# Mutating a minibinder against Staphylococcus TRAP

The target is the signal transduction protein TRAP from Staphylococcus.

Target sequence: MLLSHKDLLYQIEEDGTAVTIYKNNDAKTYTAIEATGELAPHHFCVLNYIKVDMNHSETFEERILSRTAALNDVHGFISLRILRPLDPQNHYVVISLWDDRKSFEVWQDSKQPLNYHNQCHGVMDNDIVNSDLSYNIKFDTK

Starting binder sequence: MSRFERLFKLALNRAIERARERGSDRRVLLLIEDDEEPGRIRAFVLDIRKTPEGLDVDVREGN

Predicted structure:
Amino acid sequence: MLLSHKDLLYQIEEDGTAVTIYKNNDAKTYTAIEATGELAPHHFCVLNYIKVDMNHSETFEERILSRTAALNDVHGFISLRILRPLDPQNHYVVISLWDDRKSFEVWQDSKQPLNYHNQCHGVMDNDIVNSDLSYNIKFDTK
Amino acid sequence: MSRFERLFKLALNRAIERARERGSDRRVLLLIEDDEEPGRIRAFVLDIRKTPEGLDVDVREGN
């Protein structure tokens, strides 16, 4: 796996609500529809790429925004960004920062019905989210 | 210059170019694979602020 890692640099730039994510030299642009806390170099970062049917984007946004409000009280949660792609064919991106992997995994495994991570990866209607084209990337930076 | 240093300079230079182009402050999170431990990711935050004397860049690494 070490030699197969194509994207060795992720660069996430914020200018107000305008956000650009570079994967090496590939840039995609977003509007932050939710921002809690500050991006900081914490030990665990999760990028959730969610493929949303562009005809159902308003429903998706309503549901994910209602589900993320509970994060502020979760142990080890630091910050959140929900990013709407400027190109509607691109994925939505949810960035979450955590104190460590364990804090995220405890929350991920929680039975809370508003756990957005589990809701976005195969629990939301197939008409809204294409789970086969959705994925996440986790960075444990110690 | 190492691979890490090249990637860090790439990220820094284009963030600076974007700051000059847009004329606005920006915050940048960088996630870069370490040179010495393949698979290990280092994280940095750059705070770039435009001042009358030029750009001020503050760099923080995790913990």

All structures and binding effects here are computed predictions, not measurements.

## The binder's C-terminal half and helix

The first candidate carries A43S and N63S, and its complex with the target is predicted to be tighter than the starting binder's. In strand 2, A43 rests against target P41 and T141, whereas S43 only grazes target H42 and T141. At the C-terminus, where N63 has no lasting contact, S63 makes a backbone hydrogen bond to target H43. That bond may help, though neither mutation is tested alone. This candidate becomes the parent sequence.

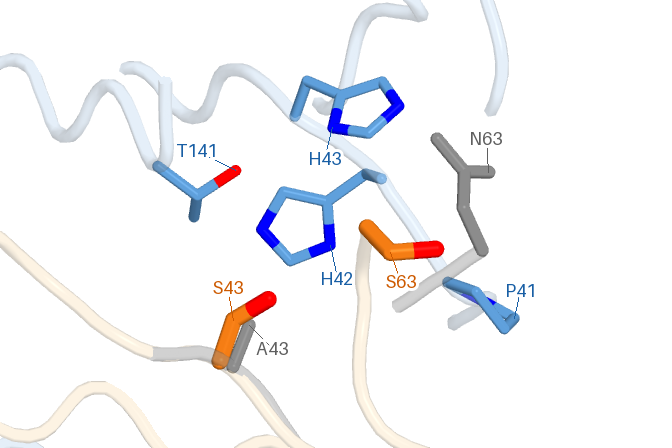
A43S and N63S near target P41, H42, H43 and T141, with old side chains gray, new ones orange and target residues blue. The close-ups each come from a single predicted structure, whose polar contacts are dashed; the text counts only contacts that most of the models share.

What R18H, E33P and P38E do to predicted binding is strengthen it. On the helix, R18 hydrogen-bonds to target T20 and Y22, while H18 both bonds to and lies against target E13 and Y22, a plausible fit for a compact polar ring. In strand 1, P33 has no amide hydrogen and gives up E33's backbone bond to target L8, but nestles against target D7 and L8. Binder position 38 makes no lasting contact either way. All three mutations are carried forward.

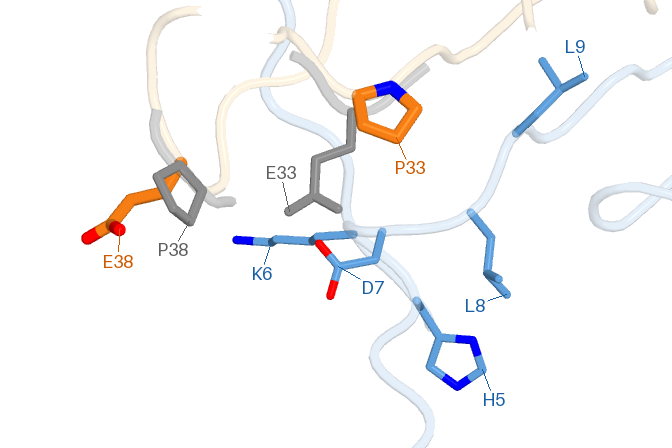
E33P and P38E, with target H5 through L9.

If K50P and S63N go ahead, the parent sequence is expected to be outperformed. Position 50 in strand 2 stays off the target. S63 has by now lost its hydrogen bond, and the restored N63 merely brushes target H42. These contacts do not explain the gain. Both mutations join the parent sequence.

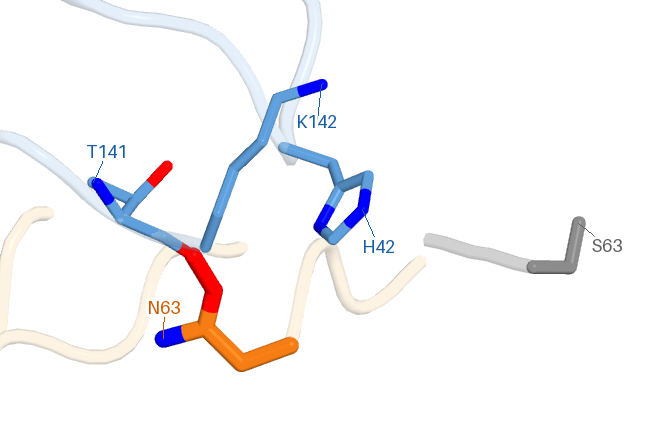
S63N near target H42, T141 and K142, with the old binder laid onto the new pose.

## Strand 1 and its neighbors

In the R27Y, V28M and L30E variant, the modelled bond with the target is far weaker than in the parent sequence, and no reliable binding arrangement emerges. All three sit in strand 1, which pairs backbone to backbone with the target. R27 forms a salt bridge with target E38 that tyrosine cannot make, V28 leans on target Q11 and E13, and L30 on target Q11. Losing a positive charge and adding a negative one may suit this acidic stretch poorly. The parent sequence stays.

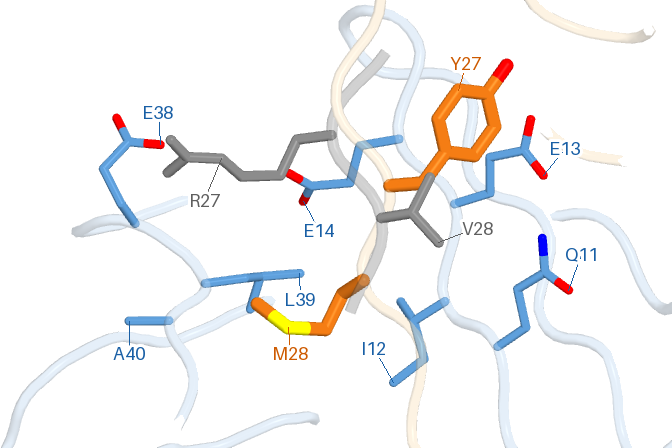
R27Y and V28M laid onto the parent pose, with target Q11 through E14 and E38 through A40.

Consider L30M with G62E, a pair predicted to worsen binding greatly. The binder's placement becomes uncertain. Methionine is more flexible than the leucine lying against target Q11, and glutamate adds bulk and charge where loop residue G62 skims target P41 and H42. Either could be responsible, and neither is kept.

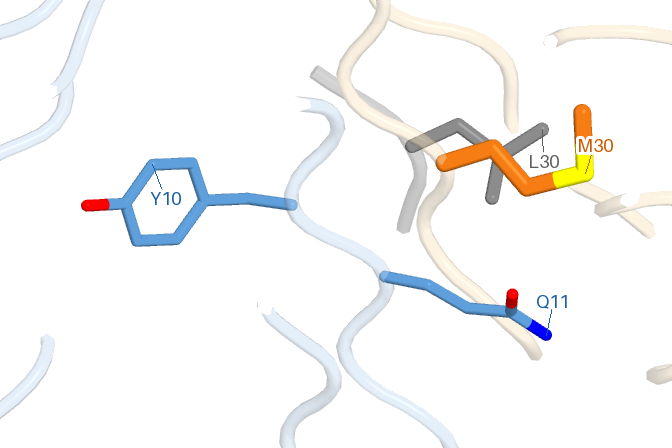
L30M laid onto the parent pose, beside target Y10 and Q11.

With H18A and P33F, predicted affinity falls sharply, leaving no dependable model of the complex. Alanine cannot reproduce H18's hydrogen bonds to target E13 and Y22. Phenylalanine may also be too large where P33 fits against target K6, D7 and L8. The parent sequence is unchanged.

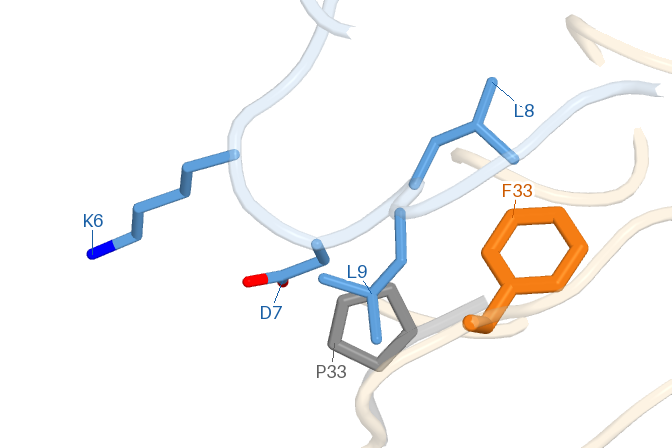
P33F beside target K6, D7, L8 and L9.

The complex formed with S24F and L29A is likely much looser than with the parent sequence, and its geometry is unresolved. F24 lacks the hydroxyl that loop residue S24 can offer target D15. A29 removes most of a side chain that meets target I12 and L39, probably leaving a hydrophobic gap. Both are dropped.

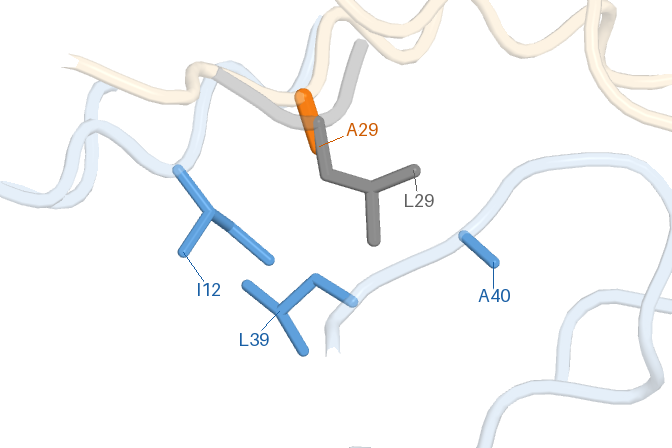
L29A laid onto the parent pose, near target I12, L39 and A40.

The computed effect of R27S and F44Y is to weaken binding greatly. S27 keeps the backbone pairing with target E14 but loses the salt bridge to target E38 and the hydrogen bond to target L39's backbone. In strand 2, Y44 loses F44's faint contact with target P41. Binder L29 also parts from target L39, and binder S43 from target H42. The arginine side chain seems the likelier loss, although it is not isolated. The parent sequence stands.

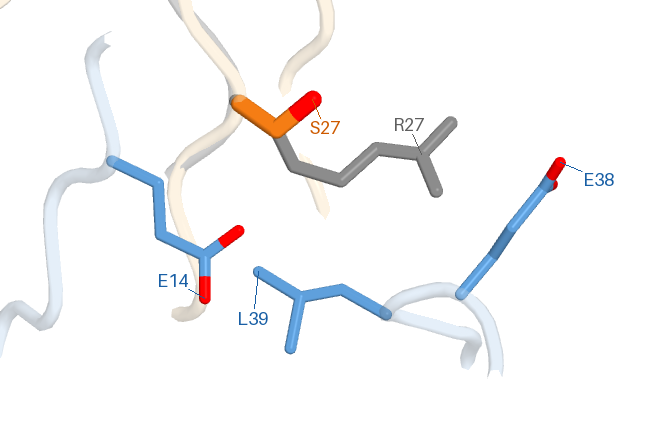
R27S with target E14, E38 and L39.

If A11Q, H18M and L29N go ahead, the parent sequence is predicted to remain the better binder. The candidate docks differently, with none of these positions holding the target. In the parent, helix residue A11 sits close against target L9 and Q11, where glutamine may not fit. M18 lacks histidine's polar ring, and N29 is a polar replacement at the hydrophobic patch of target I12 and L39. None is retained.

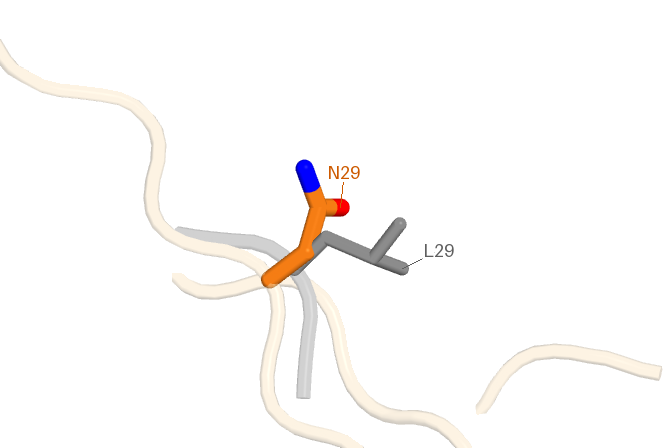
L29N, with the old binder laid onto the new pose and no target residue close enough to draw.

In the H18F, S24V and I32L variant, predicted binding is far weaker, with no trustworthy docking. F18 keeps a ring but cannot hydrogen-bond to target E13 or Y22, and V24 has no hydroxyl for target D15. L32 changes the branching of the strand 1 side chain against target L9. Lost polar contacts are a plausible cause, and the parent sequence stays.

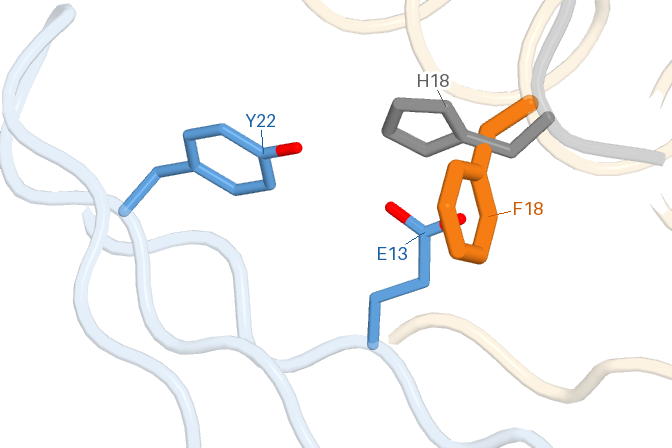
H18F laid onto the parent pose, beside target E13 and Y22.

## The rim of the interface

Consider L10F with E38P, which are expected to worsen binding. On the helix, F10 grazes target L9, N24 and N25 just as L10 does, and binder loop position 38 remains out of contact. Elsewhere, binder R26 no longer lies against target E13 and D15, nor binder L29 against target L39. The effect therefore looks indirect, and the candidate is set aside.

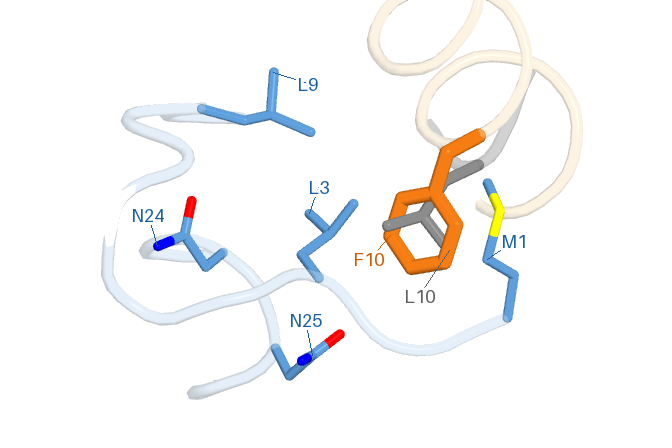
L10F among target M1, L3, L9, N24 and N25.

The binder is modified through G62V and N63Q, and its computed affinity falls steeply. It adopts another orientation, losing the light contacts of G62 with target P41 and H42 and of N63 with target H42. As with G62E, the tail may need glycine's small size or backbone freedom, but neither substitution is tested alone. The parent sequence is kept.

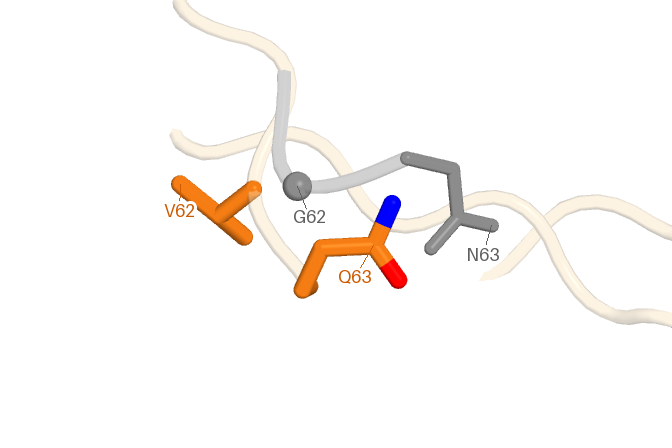
G62V and N63Q, with the old binder laid onto the new pose and no target residue near enough to draw.

The complex bearing R3Y, P33R and N63Q is likely much looser than the parent's. Helix position 3 trades a glancing contact with target D7 for one with target L8, and Q63 loses touch with target H42. R33 regains the backbone bond to target L8 but gives up proline's contacts with target K6 and D7. Restoring that bond does not rescue this combination, which is discarded.

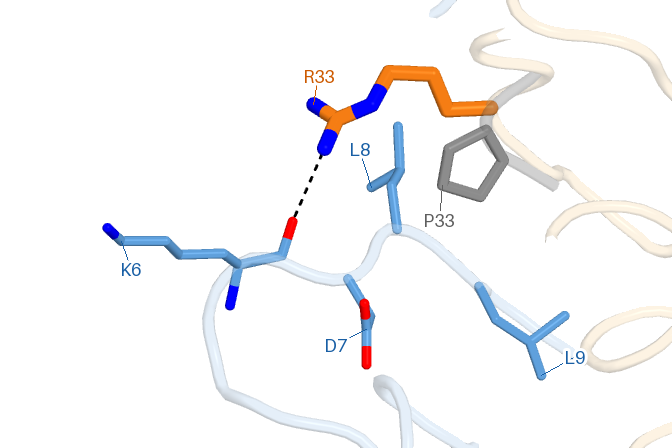
P33R beside target K6, D7, L8 and L9.

## The helix and the middle of strand 1

What A15V, L31F and E38Y do to modelled binding is weaken it severely, and no convincing complex forms. L31 pairs with target Y10 and fits against target Y10 and F139, where another aromatic ring may be crowded. V15 enlarges a helix residue lying near target Q11 and E13, while binder E38 has no lasting contact to lose. The parent sequence stays.

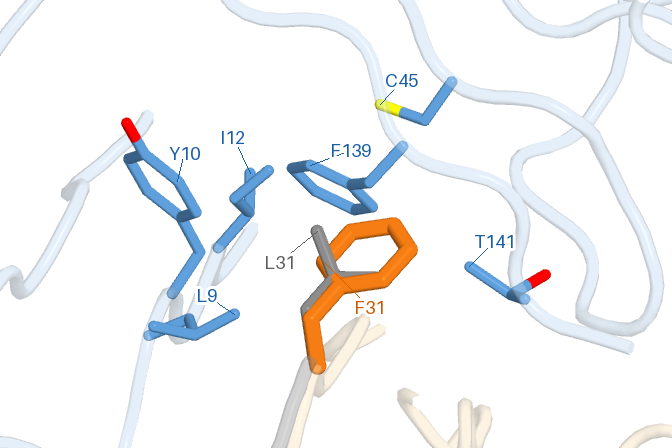
L31F among target L9, Y10, I12, C45, F139 and T141.

If L7R and L29V go ahead, the parent sequence is expected to be much the better binder, and the candidate's placement is in doubt. R7 puts a charge where helix residue L7 meets target L9. V29 is hydrophobic but shorter than leucine, so, like alanine and asparagine, it may cover target I12 and L39 poorly. Neither is adopted.

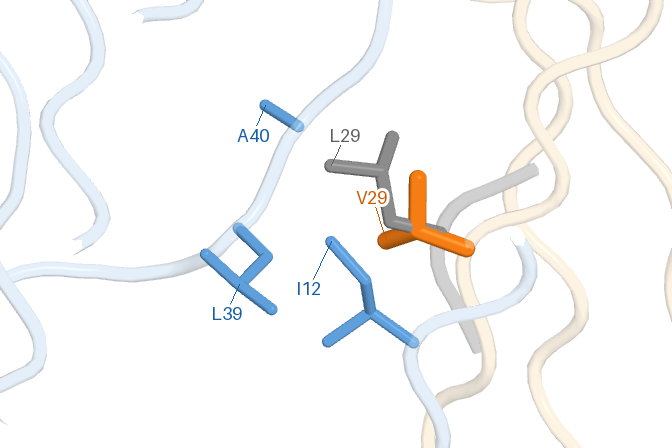
L29V laid onto the parent pose, near target I12, L39 and A40.

In the R14S and R27M variant, the predicted bond is far weaker, with no well-defined binding mode. On the helix, R14 lies against target Y22 and hydrogen-bonds to target Q11 and the backbone of target N24, a span probably beyond serine. M27 keeps much of arginine's length but cannot form the salt bridge to target E38. The parent sequence again stands.

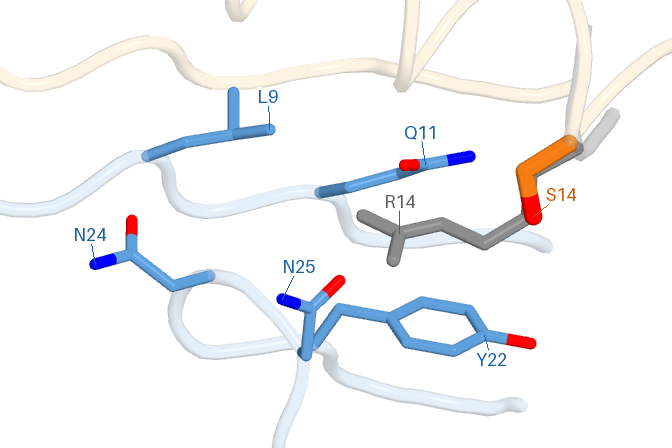
R14S laid onto the parent pose, with target L9, Q11, Y22, N24 and N25.

Consider L10F, L12Y and D25P, which are predicted to improve binding. F10 grazes target L9 and N25, helix residue Y12 stays off the target, and P25 skims target E14 and D15 as D25 does. Binder L31 gains contact with target C45 and binder V45 with target L39, while binder L7, R26 and V28 lose some packing. P25 may stiffen the loop and ease repulsion from the acidic target residues, but the credit cannot be divided. L10F also appears in a weaker candidate, so its companions seem to matter. All three are kept.

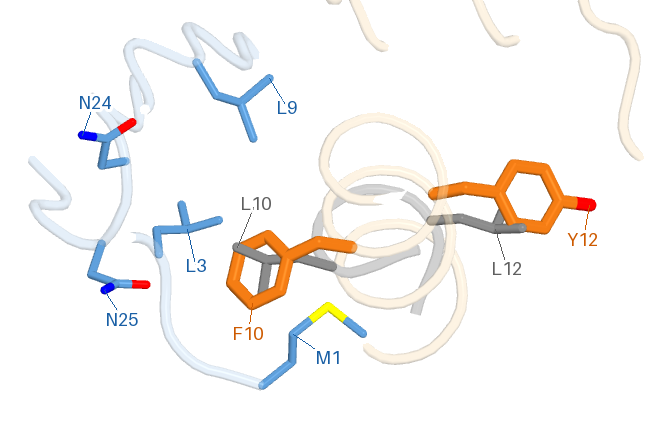
L10F and L12Y, with target M1, L3, L9, N24 and N25.

## What the target wants from a binder

This last candidate is the best overall, with a confidently modelled interface and far better predicted binding than the start. It carries L10F, L12Y, R18H, D25P, E33P, P38E, A43S and K50P.

Final binder sequence: MSRFERLFKFAYNRAIEHARERGSPRRVLLLIPDDEEEGRIRSFVLDIRPTPEGLDVDVREGN

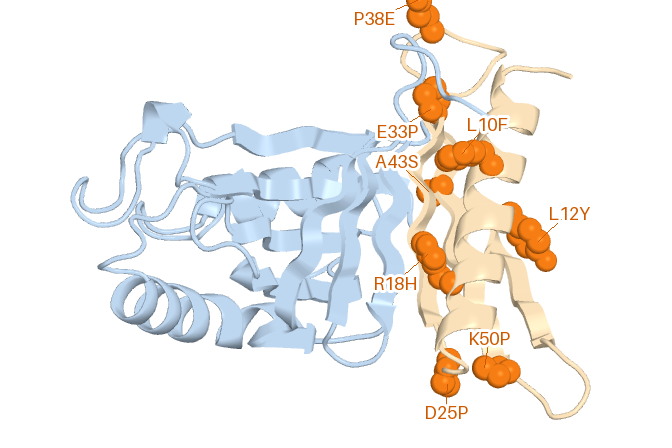
The final complex, with the target pale blue, the binder pale orange and side chains that differ from the start as orange spheres.

Every candidate combines mutations, so preferences at single positions are inferences. The predictions favor a strand whose R27, L29 and L31 pair through their backbones with target E14, I12 and Y10. Leucine suits the hydrophobic sites, with L29 against target I12 and L31 against target Y10, C45 and F139. Binder V28, L30, I32 and P33 line the same target strand, while binder I41 and V45 extend the nonpolar contact to target F139, L39 and A40.

Around this core, they favor positive charge facing acidic residues: binder R26 at target E13 and D15, and binder R27 at target E38. They also favor a small residue at binder position 11, and hydrogen-bonding side chains in binder R14 (to target Q11 and N24), H18 (to target E13 and Y22) and S24 (to target D15).

The changes to avoid, on these predictions, are removing the charge of binder R27, shortening L29, enlarging L31, P33 or G62, and making H18 or S24 nonpolar.